The target is tRNA (cytidine(56)-2'-O)-methyltransferase from Methanococcus maripaludis: MTIEILRLGHRGERDKRISTHVALTSRALGAKKIIFTEEDKHVKESVERIVDSWGGDFKFEVVKSWRTYTKRFKDNGIVVHLTMYGENINKIMTEIREDISKTNKNLLLIIGAEKVPREAYDLADYNLSVGNQPHSEVAALAIFLDRLTEGKTLYSEYNDAKIKVTPSKSEKCVFVEKD

The starting design is a 94-residue minibinder: GEDDELIVLTEDQLRQIARRLLRNLAPLFDLDLDEVDALDDLSMTVNPDLSGTISFRDSKGDTDSVKVLAGPGLTISRSADGKPKVRLRGLSDN

The predicted pose of the binder on its target:
């Protein structure tokens, strides 16, 4: 099973930091790729540098039509849409995990932007809220991914990492793994 | 030869190594690459345990630092008179 993240509604300069945080959070919590509807060179360069230095095979992709991509994904995949107007994560996460376990299908998670089209709601197999209070898009993504993977990705390591954190009680410490 | 690969570095050369390292650590400090490249108060010191400490001050005046351990990708030593010898073999220059 693979997890792909589609972020809708990137707004150039305004969104470069949030889109980067979404991408890096996606990678850290077990997603295979991040998909945008337009290319931001700063976001792309940031993601590619992290993959080169910290390892893994996480992908940055851009698609012209997210609707076409999503429709094709549904042929053999499960589409989840994160929206504060969706069903509560506590009520439907077990059903999602069971669906994945039964079918071994891949998962596309749609998140987005200020004005997500009604079509995202219509195309999704699950429309899911991480609570109904206003909060961060990145927080919603992280909670969903952690609930989906049951915390297992927080121990993940990448064999090809060139740099790694050395956990410490008292200082920020890293290790350069490869020459 | 192993000493032939390690030379005593100037402050500017140490700063260049620190910048290469920091470009690869940028997300830990919520910096983009342009911000890293613009840092003037960037330095590297060699610690008694032969680790390095990268220190910098961002554009807001806040200071931060990170300790980098020696290993296969980063060699750290001192000359007989205590001057730093550092070679970063891994990580992208870009």
């Amino acid at each position: 099973m693979t997890i792909e993240i589609l972020r809708l509604g990137h707004r150039g300069e305004r969104d470069k930091r949030i889109s980067t945080h979404v991408a890096l959070t996606s990678r850290a919590l077990g997603a295979k790729k991040i998909i945008f509807t337009e290319e931001d060179k700063h976001v792309k360069e940031s993601v590619e540098r992290i993959v080169d230095s910290w390892g893994g095979d996480f992908k940055f992709e851009v698609v012209k039509s997210w609707r076409t991509y999503t429709k094709r994904f549904k042929d053999n995949g499960i589409v989840v849409h994160l929206t504060m107007y969706g069903e509560n994560i506590n009520k439907i996460m077990t059903e999602i995990r069971e669906d994945i376990s039964k079918t071994n299908k891949n998962l596309l998670l749609i998140i987005g932007a200020e004005k997500v089209p009604r079509e995202a709601y219509d195309l999704a197999d699950y429309n899911l809220s991480v609570g109904n209070q206003p909060h961060s898009e990145v927080a919603a993504l992280a909670i969903f991914l952690d609930r989906l993977t049951e915390g297992k990705t927080l121990y993940s390591e990448y064999n090809d990492a060139k740099i790694k954190v050395t956990p410490s009680k008292s200082e920020k410490c890293v290790f350069v793994e490869k020459d | 030869g192993e000493d032939d690969e390690l030379i005593v570095l100037t402050e500017d050369q140490l700063r260049q190594i620190a910048r290469r390292l920091l470009r690869n650590l940028a997300p830990l400090f919520d910096l983009d690459l342009d911000e890293v490249d613009a840092l003037d108060d960037l330095s590297m010191t060699v610690n008694p345990d032969l680790s390095g400490t990268i220190s910098f001050r961002d554009s807001k005046g806040d200071t931060d630092s990170v300790k980098v351990l020696a290993g296969p990708g980063l060699t750290i030593s001192r000359s007989a008179d205590g001057k730093p010898k550092v070679r970063l073999r891994g990580l992208s220059d870009n």

The site has two parts. In one, the binder's first helix lies against the target's helical residues I50, S53 and W54. In the other, the binder's third strand and the loop after it form backbone hydrogen bonds with target K172, V174 and V176. All structures and effects on binding here are computed predictions, not laboratory measurements. Each candidate is made from, and compared with, the best design so far, called the template.

The first candidate carries N24H, in the first helix, where the asparagine hydrogen-bonds to target S53 and makes a backbone hydrogen bond with W54. If N24H is introduced, the predicted verdict for binding is essentially no change, and the template stays. Histidine keeps those bonds and also reaches target I163, so it probably fills the same polar role.

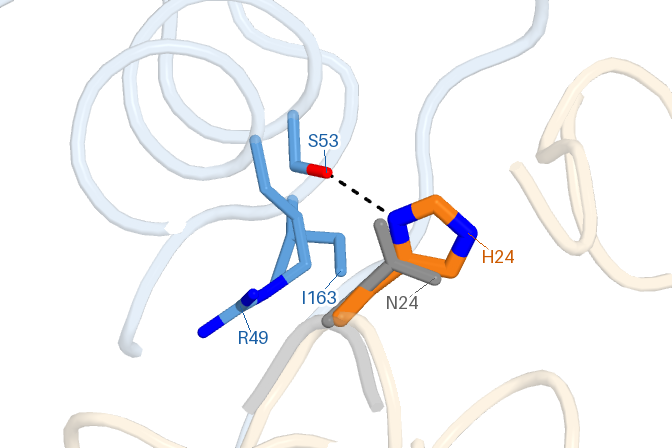
N24H beside target R49, S53 and I163, with the old side chain gray, the new one orange and target residues blue. Dashes in these pictures mark polar contacts in a single prediction; the text goes by what most predictions agree on, which may be fewer bonds.

The next candidate pairs N24H with I7Q, at a loop position without lasting target contact. Following these edits, the binder is predicted to bind slightly more strongly, and it becomes the template. H24 preserves the asparagine's bonds, Q7 stays off the target, and binder L91 gains a backbone hydrogen bond with target D179. Since N24H alone is neutral, I7Q or the combination presumably acts indirectly.

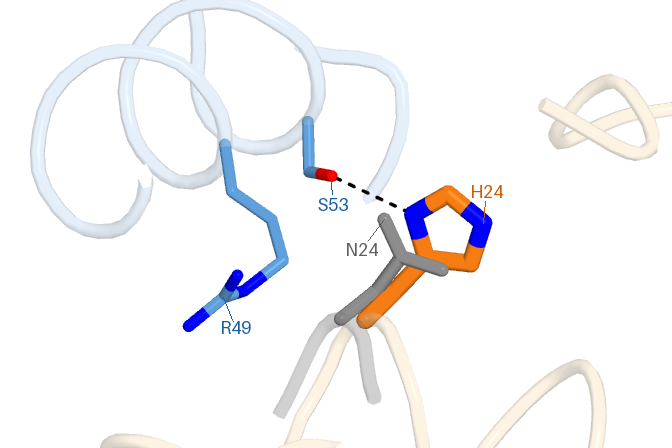
N24H with target R49 and S53.

V66M and L74W alter the third and fourth strands, where the valine rests against target K172 and V174 and the leucine grazes V176. After these edits, the binder is expected to hold the target more loosely than the template does, and both are dropped. It cannot be reliably placed on the target, so its new contacts are unknown. Larger side chains may crowd the strand pairing, though neither edit can be singled out.

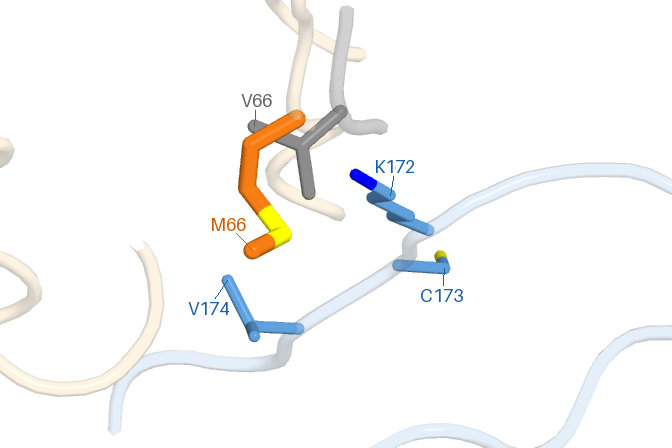
V66M with target K172, C173 and V174.

S92P changes a serine in the binder's tail that brushes target K162 and D179. The change seems to do little to predicted binding and is not kept. Proline skims target D52, while neighboring L91 lets go of target V176 and D179. New contacts from the first helix may offset that loss.

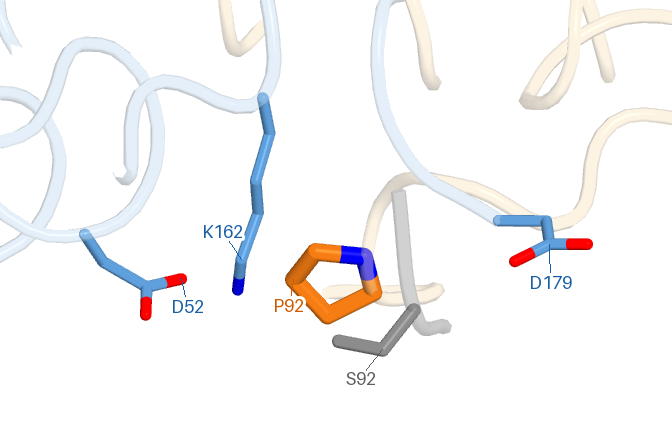
S92P with target D52, K162 and D179.

K83N replaces a fifth-strand lysine away from the interface, and G90N a tail glycine lightly touching target V176, E177 and D179. If both are introduced, the computed verdict is no real change, and the template stands. N90 meets target K162 and D179 and hydrogen-bonds to the backbone of E177 and K178, but binder L91 loses its bond to D179. The tail may simply trade one attachment for another.

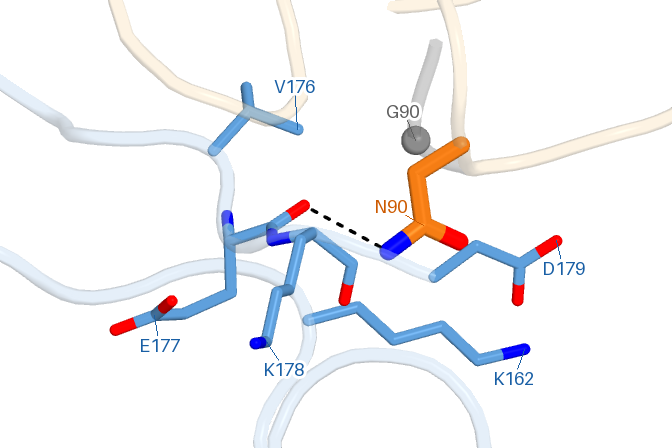
G90N with target K162, V176, E177, K178 and D179.

L21I and L33I fall in the first and second helices, where L21 grazes target V176 and L33 leans on target R49. Following these edits, the modelled binder binds more strongly, and both enter the template. I21 now grazes target I163, and I33 stays on R49, which hardly explains the gain. Isoleucine is hydrophobic like leucine but branches nearer the backbone, so one or both edits may adjust how the helices sit.

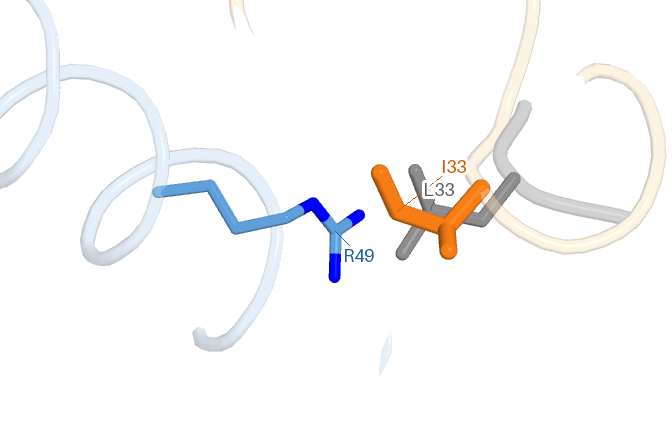
L33I with target R49.

D34E in the second helix, L39M in a loop and T75L in the fourth strand all replace residues without steady target contact. After these edits, the binder is predicted to hold on about as tightly as the template, which is retained. The new side chains also stay off the target, and a salt bridge gained between binder E2 and target K178 brings no evident advantage.

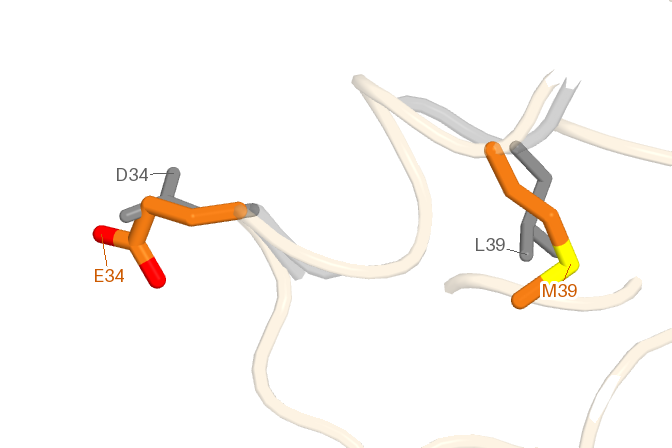
D34E and L39M, with no target residue near enough to draw.

L9A shortens a loop leucine that does not engage the target. The change seems to do nothing for computed binding and is set aside. Alanine finds no partner either, and although binder D30 gains hydrogen bonds with target R17 and H21, bulk at position 9 appears unimportant.

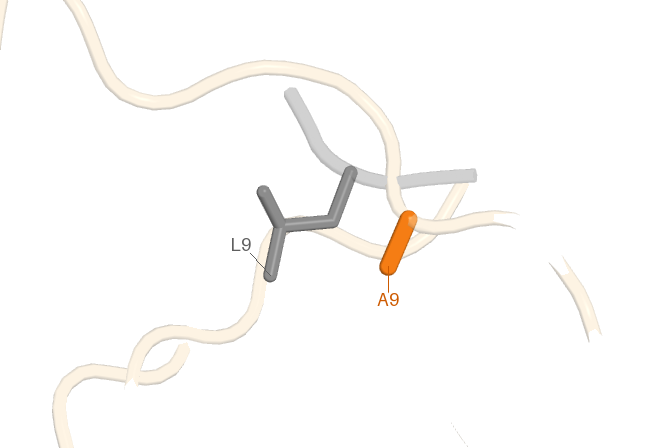
L9A, with no target residue in range.

P72Y and S92K alter a loop proline lying against target K178 and the tail serine, which in this template hydrogen-bonds to target D179. If they are introduced, the predicted verdict is impairment, and both are discarded. Tyrosine spreads over target F175, E177 and K178, while lysine forms a salt bridge with target D52 but approaches the positive K162. Binder R89 and L91 lose their backbone bonds with D179, and binder L28 leaves target W54. These losses and the repulsion plausibly outweigh the additions, though either edit could be responsible.

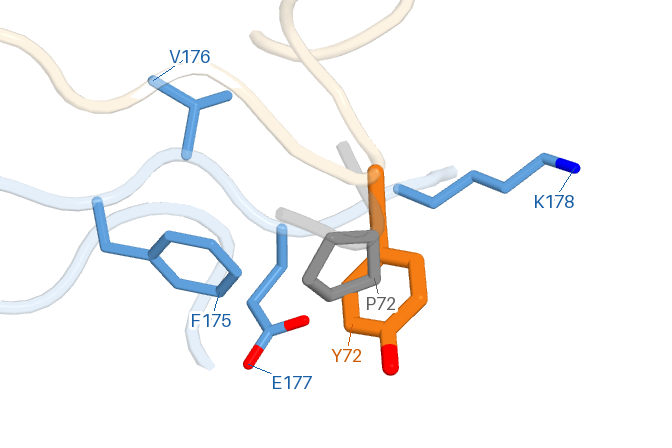
P72Y with target F175, V176, E177 and K178.

L39M now appears alone, at its loop position outside the interface. Following this edit, the binder is expected to bind about as strongly as before, so the template is unchanged. No contacts shift, as suits an exchange of similar hydrophobic residues away from the target.

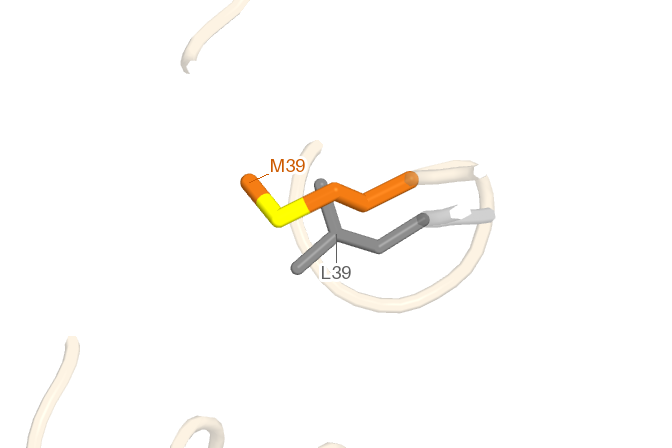
L39M, with no target residue close enough to show.

L9A and D34E are then combined, neither original residue having a stable partner on the target. After both edits, the modelled grip is about as tight as the template's, and neither is adopted. The replacements also remain unengaged, which agrees with their apparent tolerance in earlier candidates.

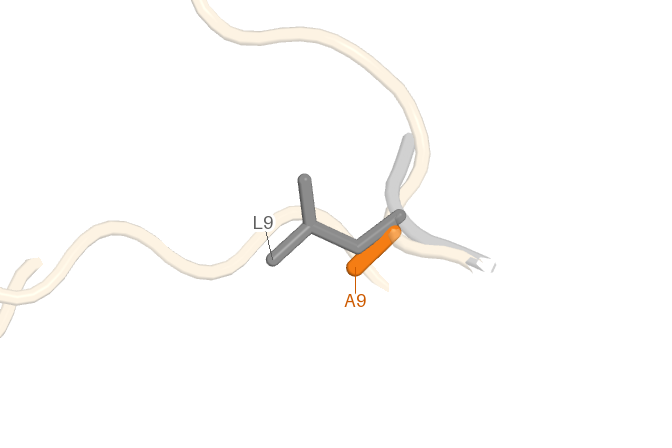
L9A, without any target residue nearby.

Another candidate joins the loop edits T10N and L39M to G52A in the binder's second strand, all at positions off the interface. The combination seems to help predicted binding slightly and becomes the template. None of the new residues holds the target, so contacts offer no explanation. L39M alone is neutral, which points tentatively to the other edits or a joint effect.

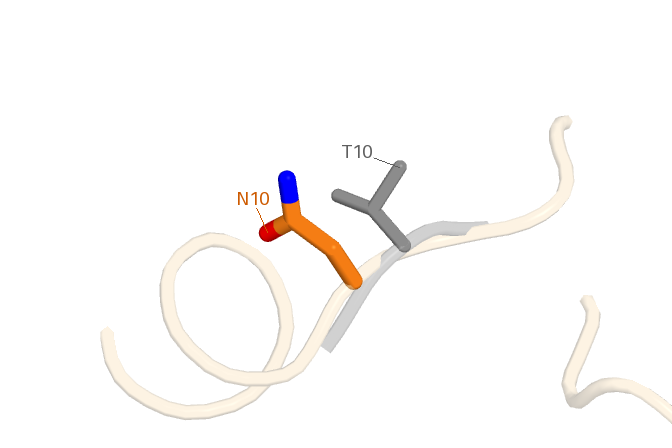
T10N, with no target residue within drawing distance.

L25W enlarges a first-helix leucine nestled among target W54, I163 and V174. If it is introduced, the computed verdict is impairment, and leucine stays. Tryptophan keeps W54 and I163 but loses V174. Binder F29 also parts from target K172, and binder D30 loses its salt bridge with target R17. The broad ring probably fits this hydrophobic patch poorly and displaces the helix.

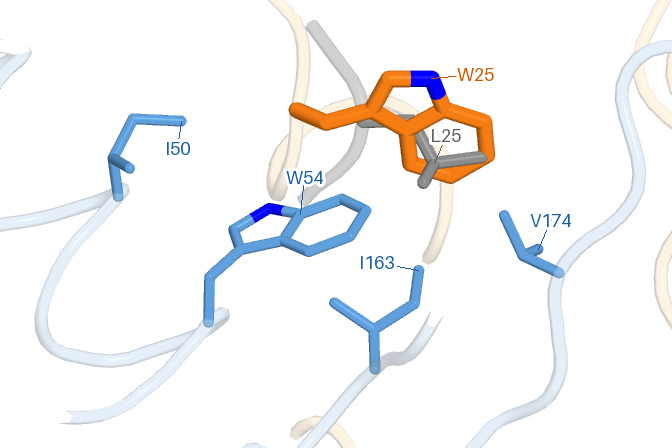
L25W with target I50, W54, I163 and V174.

D64E, G90R and D93S come together. Binder D64, in the third strand, forms a salt bridge with target K172; in the tail, G90 skims target V176, E177 and D179, and D93 sits near the like-charged target D52. Following these edits, the binder is predicted to bind more weakly, and none is kept. Locally each looks reasonable: E64 keeps the bridge, R90 pairs with target D179, and S93 removes a repulsion. Yet binder L25, F29 and L91 separate from target V174, K172 and K162, respectively, suggesting that better charge pairing does not repay lost packing.

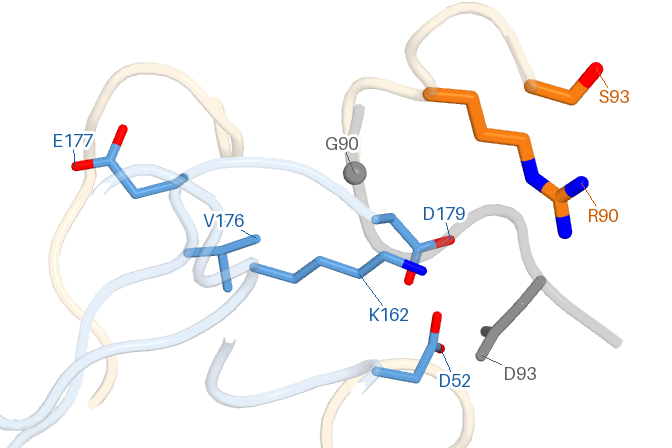
G90R and D93S with target D52, K162, V176, E177 and D179.

T75L returns by itself, replacing the fourth-strand threonine that has no steady target contact. After this edit, the binder is expected to hold on slightly more tightly than the template does, and the edit is carried forward. Leucine makes no lasting contact either. Since T75L gives no gain in the earlier combination, any benefit is probably indirect and dependent on context.

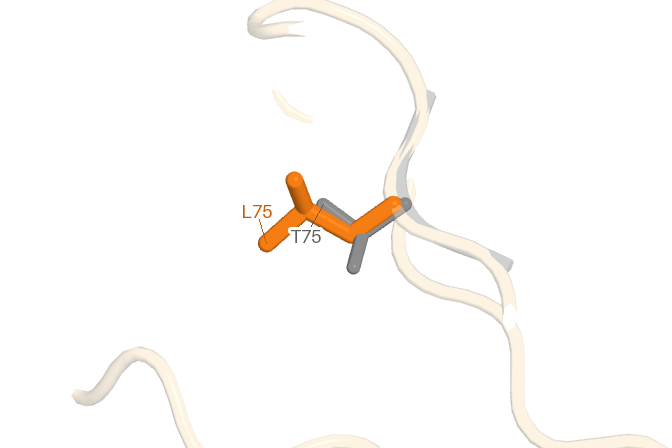
T75L, with no target residue close enough to appear.

N94Y changes the binder's terminal residue, which lightly touches target D52 and K162. The change seems to leave predicted binding much as it is and is not retained. Tyrosine settles on no partner, perhaps because the chain end is mobile.

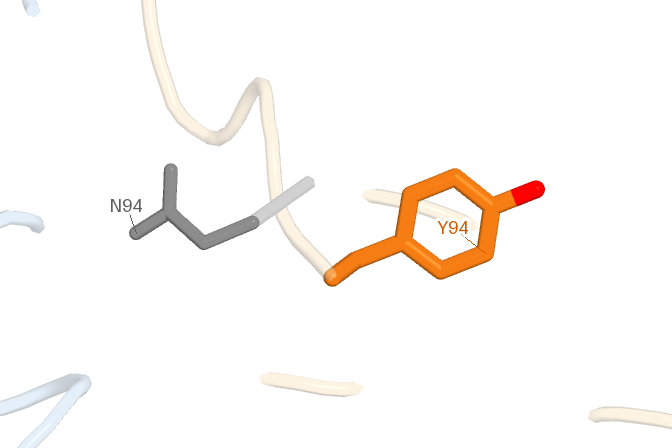
N94Y, with the old binder laid onto the new pose and no target residue near enough to draw.

The best design overall carries I7Q, T10N, L21I, N24H, L33I, L39M, G52A and T75L: GEDDELQVLNEDQLRQIARRILRHLAPLFDLDIDEVDAMDDLSMTVNPDLSATISFRDSKGDTDSVKVLAGPGLLISRSADGKPKVRLRGLSDN

Its predicted binding is far better than that of the starting design, and its interface is modelled with moderate confidence.

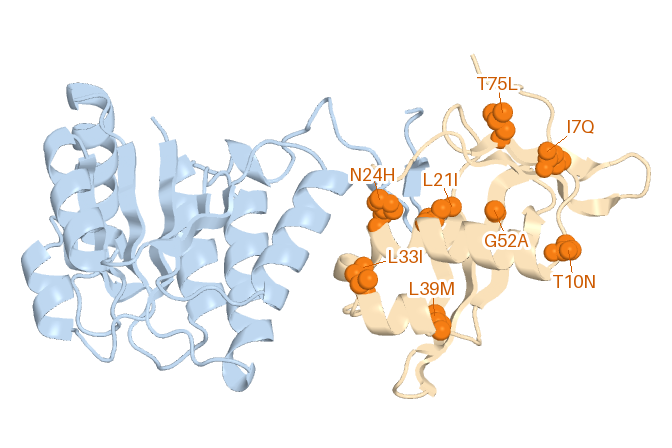
The whole final complex, with the target pale blue, the binder pale orange and side chains that differ from the start as orange spheres.

For this target, the predictions favor a helix with a closely fitted hydrophobic face: binder L25 against target W54, I163 and V174, supported by P27 on target I50, L28 on W54 and F29 on K172. Binder position 24 suits a hydrogen-bonding side chain, asparagine or histidine, facing target S53, and position 33 an aliphatic one beside target R49. Binder K67, L69 and G73 supply backbone pairing along target K172 to V176, with compact valines at binder positions 66 and 68. Binder D30, D64 and K67 complement the charges of target R17, K172 and E171, and the tail hydrogen-bonds to target D179.

The predicted gains come with conservative edits at the interface and changes outside it. The predictions disfavor tryptophan at binder position 25, added bulk at 66 and 74 together, and combinations that win a salt bridge in the tail while loosening existing packing or backbone bonds.